Client: A leucine juts from a helix of my target, a TonB C-terminal domain-containing protein from Bacteroidota, and my 69-residue minibinder gathers around it.

Target: MKLLCSFLLVSSLWVAAATAQSADLPAVFRLGQNEEGYEVAKQEYQQTLLEVANYDTQNAFNHWMSMMQELQKHADKLDIDLKGVKIWLHAFWNTDGSIDHLGYLLRPDSRNVDELELAAVLKTFMKKYSFPVTSGKKFSHYTGANFPIYSEKVDN

Starting binder: NDLTEEEYLEEVKEEAEELNKTLKKKGQEEITLEEMYDVDISFAEGYPNSKQLKIFDKIVDVILEKIDQ

Predicted starting complex, target first:
Amino acid sequence: MKLLCSFLLVSSLWVAAATAQSADLPAVFRLGQNEEGYEVAKQEYQQTLLEVANYDTQNAFNHWMSMMQELQKHADKLDIDLKGVKIWLHAFWNTDGSIDHLGYLLRPDSRNVDELELAAVLKTFMKKYSFPVTSGKKFSHYTGANFPIYSEKVDN
Amino acid sequence: NDLTEEEYLEEVKEEAEELNKTLKKKGQEEITLEEMYDVDISFAEGYPNSKQLKIFDKIVDVILEKIDQ
Repeated sequence: MKLLCSFLLVSSLWVAAATAQSADLPAVFRLGQNEEGYEVAKQEYQQTLLEVANYDTQNAFNHWMSMMQELQKHADKLDIDLKGVKIWLHAFWNTDGSIDHLGYLLRPDSRNVDELELAAVLKTFMKKYSFPVTSGKKFSHYTGANFPIYSEKVDN
Repeated sequence: NDLTEEEYLEEVKEEAEELNKTLKKKGQEEITLEEMYDVDISFAEGYPNSKQLKIFDKIVDVILEKIDQ
């Protein structure tokens, strides 16, 4: 019983400590790691992709899919085949559409890939890509990404 | 994926040597075999520290330079 009161006081101080740790969130990180920085980033990047797309679900989807297609083209330029890779991906965009953070997690049914290589693909992509729609606020989107996304490109 | 330890370390060495060709041309400090091994393991485990993230950033910079050529 007495531990609950101490826990509540620590929770208040914990919020302050969590804010101090957001500056240490890597540009590319595995989801489930850096949990304090991740929670702070989720509070900082509160606007959603749907909101940035003016609540147009098809427009939000099309912009996301276009970004995933560009990511796959980028990986292809690096001779890194993403076919069969299945990830959870959390993107965090700055106000100008640059990507500040990508959190990733390989799904259990994903093809096995070298995570150093995957992280390098993600970080090099972030440095060259700018999202084409913005609202002047930091925004984020979390979804699954299964490669290849472009089944309309059925050449295998 | 059942490489012996010796085969794995040889692949790590080859990767570091290739990256180091570009780093040397840029006048930057080369990546040691130990550093390359450590960064590869840290990403496989999901816990890169700040030193390993600096090595990772060197790798990223080499890749970006190749893309721009």

How do they fit together?

Consultant: The structures and outcomes here are all computed from models of the interface, not measured. That leucine is target Leu116, met by binder Val39, Asp40 and Phe43 from helix 2, and Phe56 and Ile59 from helix 3. Helix 3 continues along the target toward its Leu78 and Lys128. Each design adds mutations to the incumbent, the best binder so far.

Client: What happens with N1T and L64H?

Consultant: Computed binding goes down sharply, and no reliable placement emerges. Binder Asn1 only grazes target Asn112, whereas Leu64 in helix 3 lies against target Thr124, Lys127 and Lys128. Polar histidine may suit that surface poorly, though the mutations are not separated.

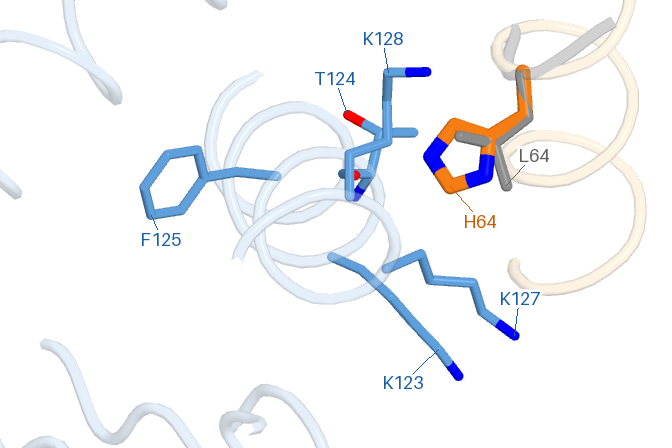
L64H overlaid on the earlier pose near target Thr124, Lys127 and Lys128, with the old side chain gray, the new orange and target residues blue. Dashes in these pictures mark polar contacts in a single prediction; the text counts only contacts that most of the models share.

Client: And V60Q with I63N?

Consultant: The pair is predicted to be very damaging. In helix 3, Val60 rests on target Lys123 and Thr124, and Ile63 on target Leu78 and Thr124. Burying amides without hydrogen-bond partners is costly, which could explain why this design finds no dependable fit.

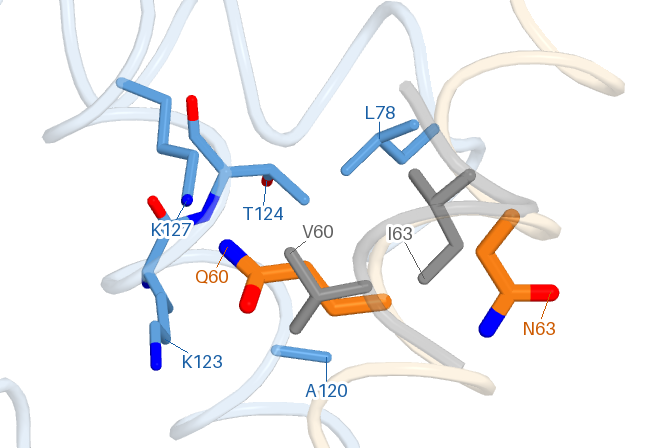
V60Q and I63N overlaid on the earlier pose, with target Leu78, Lys123 and Thr124.

Client: What about L64G and I67T?

Consultant: The modelled interaction gets much weaker. The binder sits differently: Gly64 just brushes target Gly32 and Glu35, and Thr67 hydrogen-bonds to the Gly32 backbone, replacing Ile67's packing against target Leu78 and Lys128. Removing hydrophobic bulk probably unseats this end of helix 3.

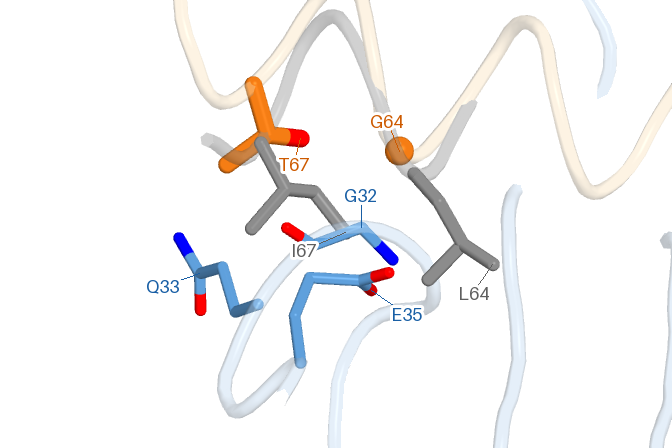
L64G and I67T near target Gly32, Gln33 and Glu35, with the old binder laid onto the new pose.

Client: How do E15K and I63F fare?

Consultant: They are predicted to boost binding, and this design becomes the incumbent. In helix 1, Glu15 sits near the similarly negative target Glu117, while Lys15 forms a salt bridge with target Asp114. The larger Phe63 keeps target Leu78 and trades Thr124 for Ile80 and Ala120. Binder Val60, Lys66 and Ile67 gain packing, although Leu64 and Ile67 leave target Lys128. Charge matching and fuller hydrophobic coverage may both contribute.

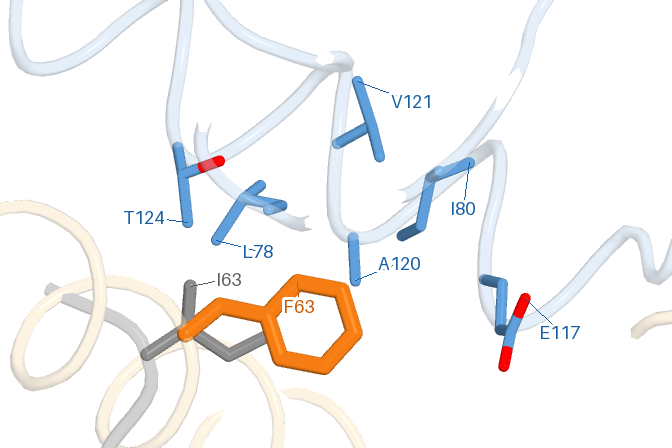
I63F among target Leu78, Ile80, Ala120 and Thr124.

Client: From there, what do Y47L and F56Y do?

Consultant: Computed binding falls steeply, with no convincing bound arrangement. Loop residue Tyr47 ordinarily leans on target Gln33, and Phe56 nestles among target Leu116, Ala119, Ala120 and Lys123. An added hydroxyl may be hard to accommodate in that hydrophobic patch, but the loop mutation could matter too.

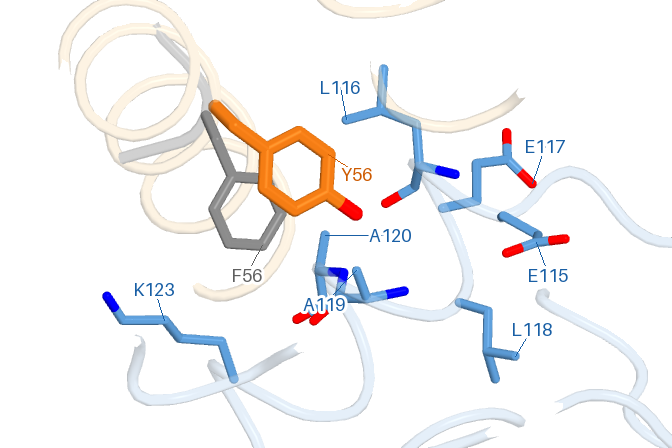
F56Y overlaid on the earlier pose, with target Leu116, Ala119, Ala120 and Lys123.

Client: And M36I with V60Q?

Consultant: They are predicted to diminish binding greatly, leaving the placement uncertain. Met36 in helix 2 only skims target Leu116, while binder Val60 fits against target Ala120 and Lys123. Glutamine again seems too long and polar, though Met36 may have a role of its own.

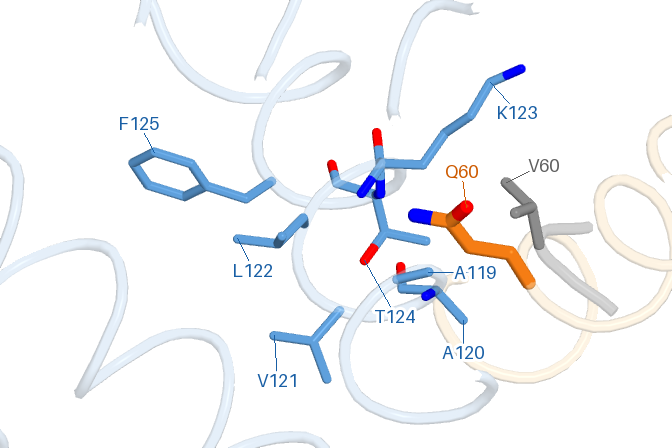
V60Q overlaid on the earlier pose, with target Ala120, Lys123 and Thr124.

Client: What comes of L53R and F56M?

Consultant: The modelled interaction becomes far weaker. Position 53 in helix 3 has no lasting target contact either way. Met56 meets the same residues as phenylalanine, yet the salt bridge from binder Asp57 to target Lys123 disappears, as do contacts with target Arg30 and Gln33. A flexible chain may brace the interface less well than a ring.

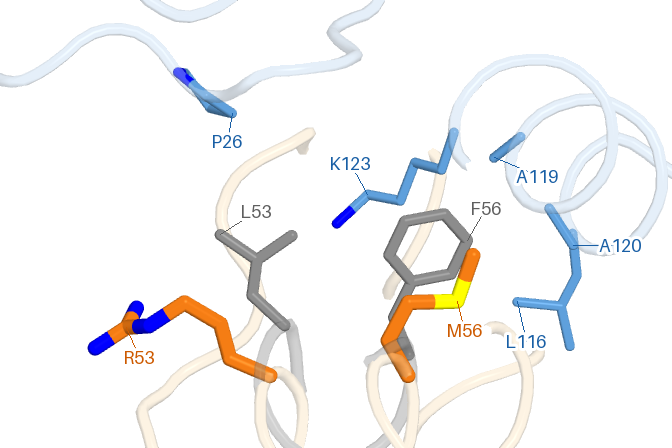
L53R and F56M with target Pro26, Leu116, Ala119 and Lys123.

Client: How about F43W and Y47S?

Consultant: Computed binding goes down. Trp43 keeps target Leu116 and Ala119, adds Glu115 and hydrogen-bonds to Tyr104. However, binder positions 43 and 45 lose their backbone hydrogen bonds to target Arg30, and little Ser47 hardly reaches target Gln33. The gains apparently fail to cover the losses.

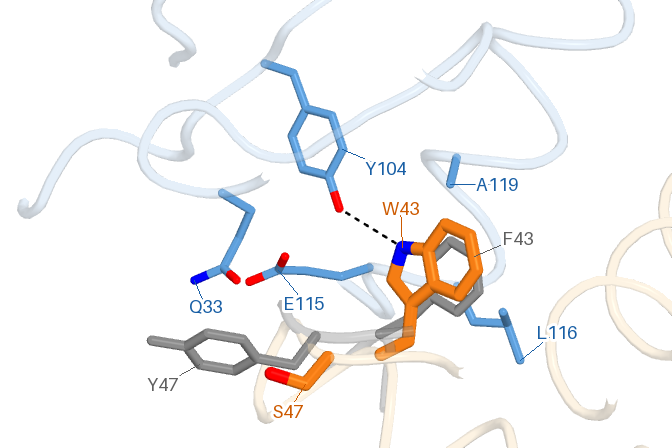
F43W and Y47S with target Gln33, Tyr104, Glu115 and Leu116.

Client: And N1H with M36I?

Consultant: This pair is predicted to be highly damaging. Neither residue at the binder's first position holds the target, and Ile36 gives up only a faint touch on target Leu116. The contacts don't explain so large a drop.

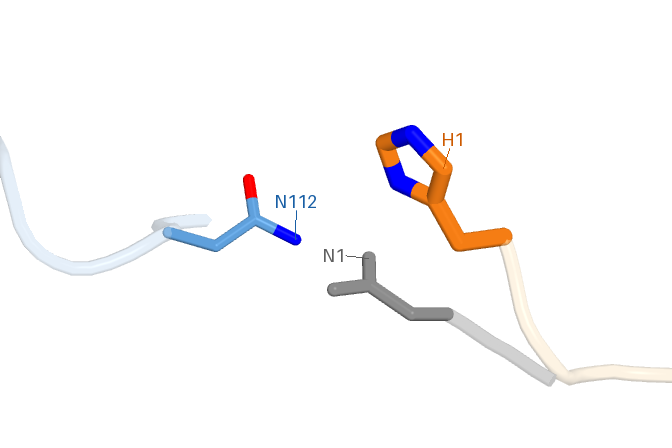
N1H with target Asn112.

Client: What do Y47T and I67N give?

Consultant: A much weaker modelled interaction. Thr47 scarcely meets target Gln33. Ile67 packs against target His74, Lys77 and Leu78, whereas Asn67 makes hydrogen bonds involving His74 and Lys77 and touches Lys128, but leaves Leu78. Those polar bonds may be poor compensation for hydrophobic packing.

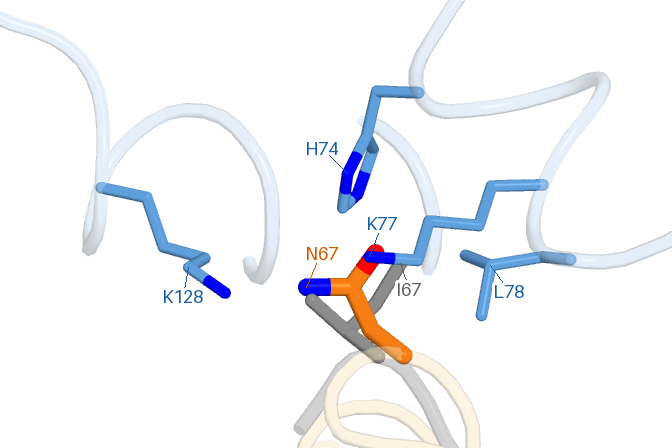
I67N with target His74, Lys77, Leu78 and Lys128.

Client: What about E11Y and Y47K?

Consultant: Computed binding goes up, so both carry forward in a new incumbent. Glu11 in helix 1 has no stable target partner, but Tyr11 hydrogen-bonds to target Asp114 and removes a negative charge near that acidic patch. Lys47 retains the packing against target Gln33, plausibly through its long carbon chain. The new bond is an attractive explanation, but neither mutation is isolated.

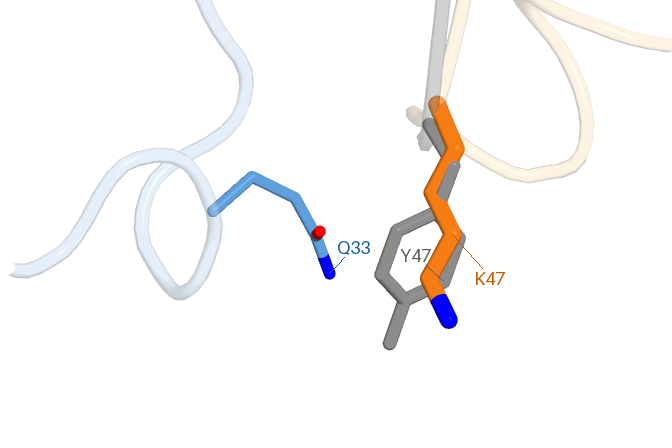
Y47K beside target Gln33.

Client: And L33F with I67L?

Consultant: They are predicted to be tolerated, with binding about level, so the incumbent stays. Position 33 in helix 2 remains without a regular target contact. Leu67 preserves packing with target His74, Lys77 and Leu78 and adds Lys128, suggesting that a similar hydrophobic side chain can serve here.

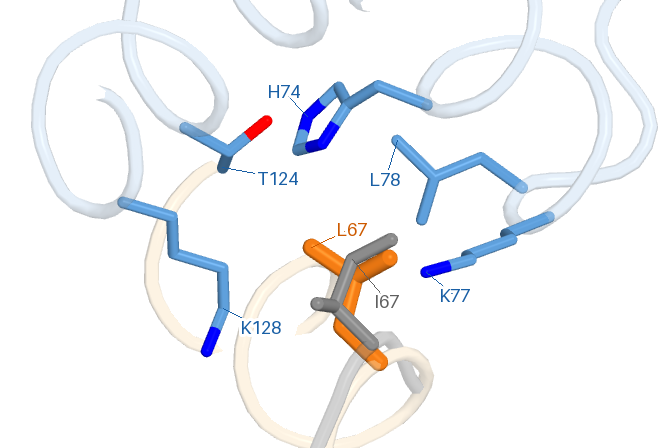
I67L with target His74, Lys77, Leu78 and Lys128.

Client: How do G46D and V60T compare?

Consultant: Computed binding drops a long way. Thr60 keeps target Ala120, Lys123 and Thr124 but loses Val60's contact with target Lys127. In the loop, Asp46 loses glycine's light touch on target Arg30, binder Glu45 loses its backbone bond there, and Lys47 switches from target Gln33 to Asn34. A buried hydroxyl or a disturbed loop could be responsible.

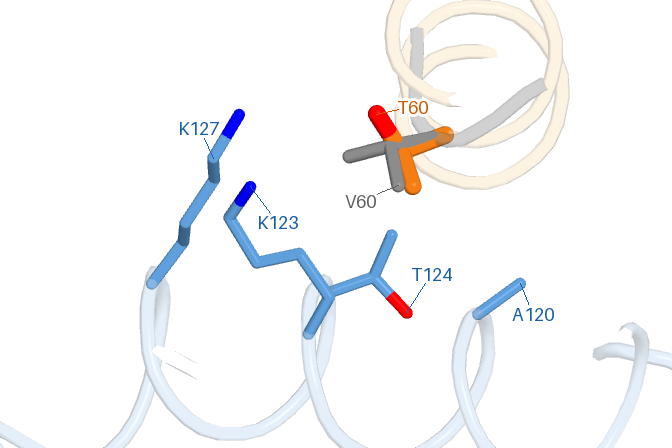
V60T with target Ala120, Lys123, Thr124 and Lys127.

Client: What happens with F56R and I59F?

Consultant: The prediction is severely diminished binding, with no trustworthy pose. Both original side chains cover target Leu116. Arginine brings charge into that hydrophobic patch, and the bulkier Phe59 may crowd it.

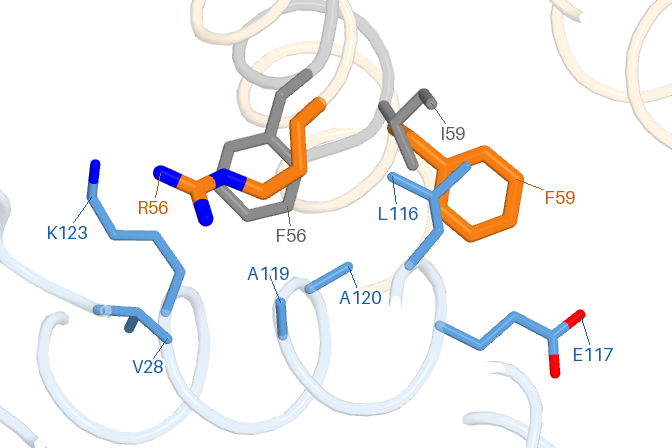
F56R and I59F overlaid on the earlier pose, with target Leu116, Ala119 and Ala120.

Client: And D57N with K66E?

Consultant: The modelled interaction weakens greatly, and the binder's position is unresolved. In helix 3, Asp57 pairs with target Lys123, and Lys66 lies on target Leu78. Neutral asparagine cannot keep the salt bridge, while Glu66 might be repelled by nearby target Asp79.

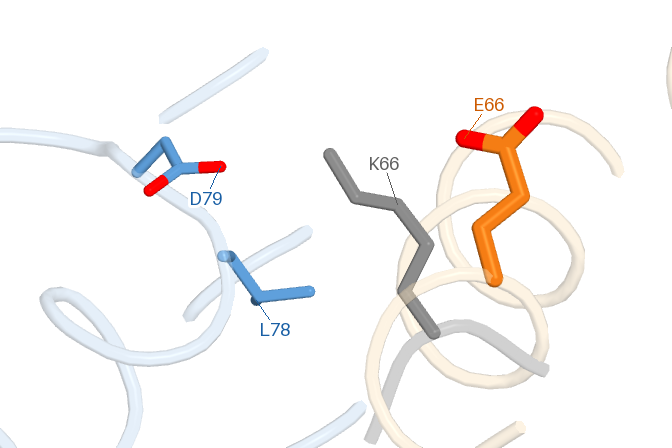
K66E overlaid on the earlier pose, with target Leu78 and Asp79.

Client: What about V39R and F43L?

Consultant: Together they are predicted to be strongly damaging. Arg39 still touches target Leu116 and forms a salt bridge with Asp114, while binder Lys15 moves to target Glu117. Leu43 abandons target Leu116 and Ala119 for packing on Arg30 and a backbone bond to Gln33. Reshuffled charge pairs seemingly cannot replace the ring's coverage.

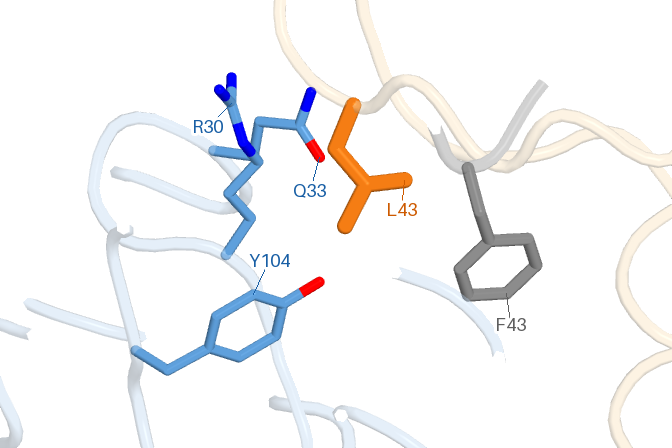
F43L near target Arg30, Gln33 and Tyr104, with the old binder laid onto the new pose.

Client: How do Y11L and I59L fare?

Consultant: Computed binding goes far down. Leu11 has no hydroxyl for target Asp114 and loses the contact. Leu59 keeps target Leu116 and adds Ala120, but binder Asp40 comes off Leu116 and binder Glu45 loses its bond to target Arg30. Both the missing hydroxyl and the altered branching are plausible causes.

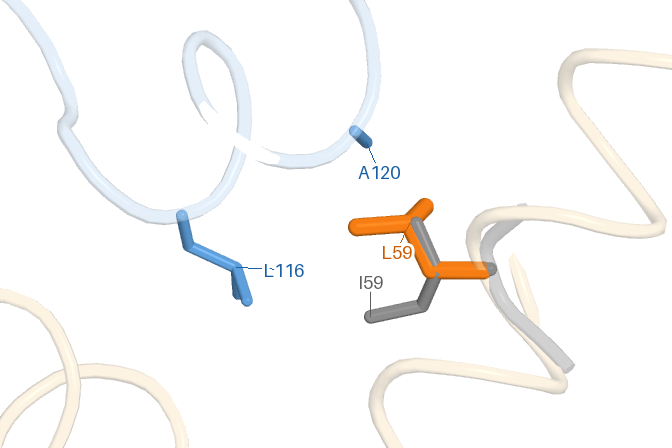
I59L with target Leu116 and Ala120.

Client: And F63I with I67Q?

Consultant: The modelled interaction gets weaker, and the binder shifts. Ile63 touches target Leu78 and Thr124 but misses Ile80 and Ala120, perhaps for lack of reach. Gln67 keeps target Leu78, leaves His74 and Lys77, and hydrogen-bonds to Lys128, which loses its salt bridge with binder Asp68.

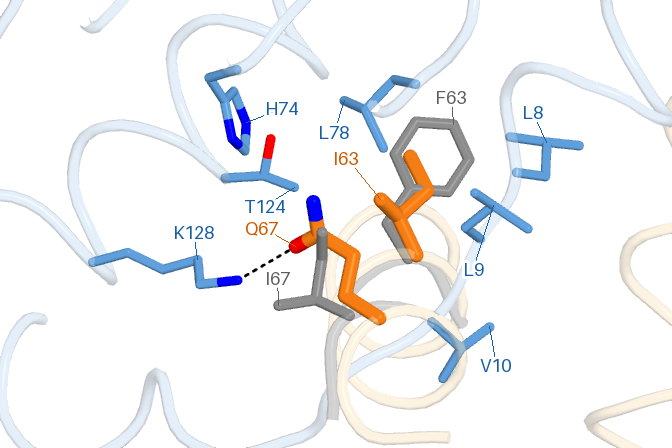
F63I and I67Q near target His74, Leu78, Thr124 and Lys128, with the old binder laid onto the new pose.

Client: What do F56V and I59V do?

Consultant: They are predicted to diminish binding substantially. Val56 retains only target Leu116, giving up Ala119, Ala120 and Lys123. Val59 keeps Leu116 and adds target Ala120, but binder Ala44 and Glu45 lose their backbone bonds to target Arg30. The smaller side chains probably leave this patch underfilled.

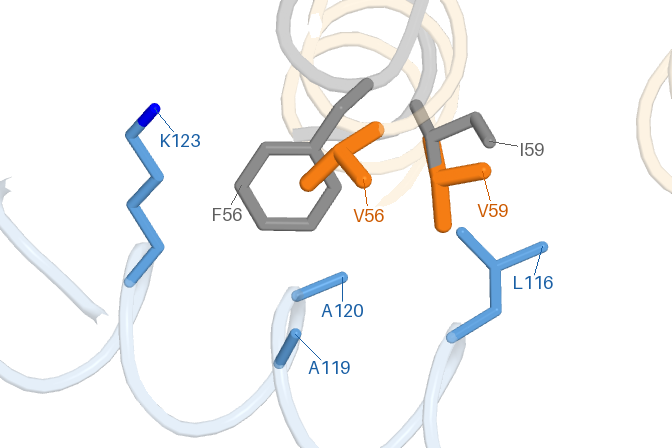
F56V and I59V with target Leu116, Ala119, Ala120 and Lys123.

Client: Which design is best overall?

Consultant: The one carrying E11Y, E15K, Y47K and I63F. Its computed binding is far stronger than the starting binder's, and its interface is predicted with confidence.

Its sequence: NDLTEEEYLEYVKEKAEELNKTLKKKGQEEITLEEMYDVDISFAEGKPNSKQLKIFDKIVDVFLEKIDQ

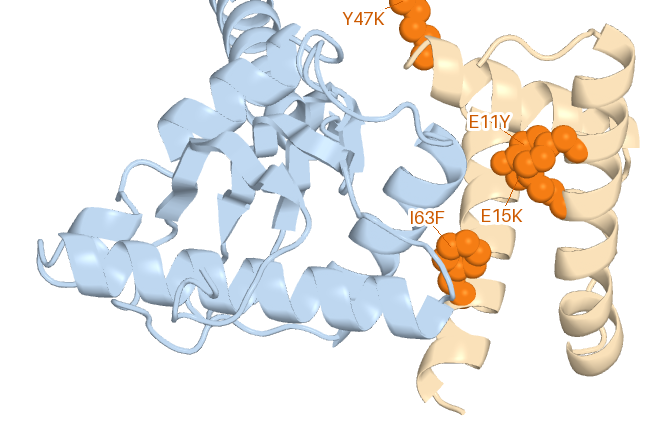
The whole complex, with the target pale blue, the binder pale orange and the E11Y, E15K, Y47K and I63F side chains as orange spheres.

Client: So what does this target want from a binder?

Consultant: The mutations come in pairs, so preferences at single positions are inferences. The predictions favor hydrophobic cover over target Leu116, Ala119 and Ala120, supplied by phenylalanines at binder positions 43 and 56 alongside Val39, Ile59 and Val60. Farther along the binder, they favor Phe63 against target Leu78 and Ile80, leucine at binder position 64, and isoleucine or leucine at 67.

Around that core, they favor complementary polar groups: binder Tyr11 and Lys15 toward target Asp114, and binder Asp57 and Asp68 toward target Lys123 and Lys128. The binder's backbone at positions 43 to 45 holds target Arg30, and its Lys47 rests on target Gln33.

The predictions argue against shrinking the core side chains, making them polar or charged, or gaining a new hydrogen bond or salt bridge at the expense of existing packing and the backbone bonds to target Arg30.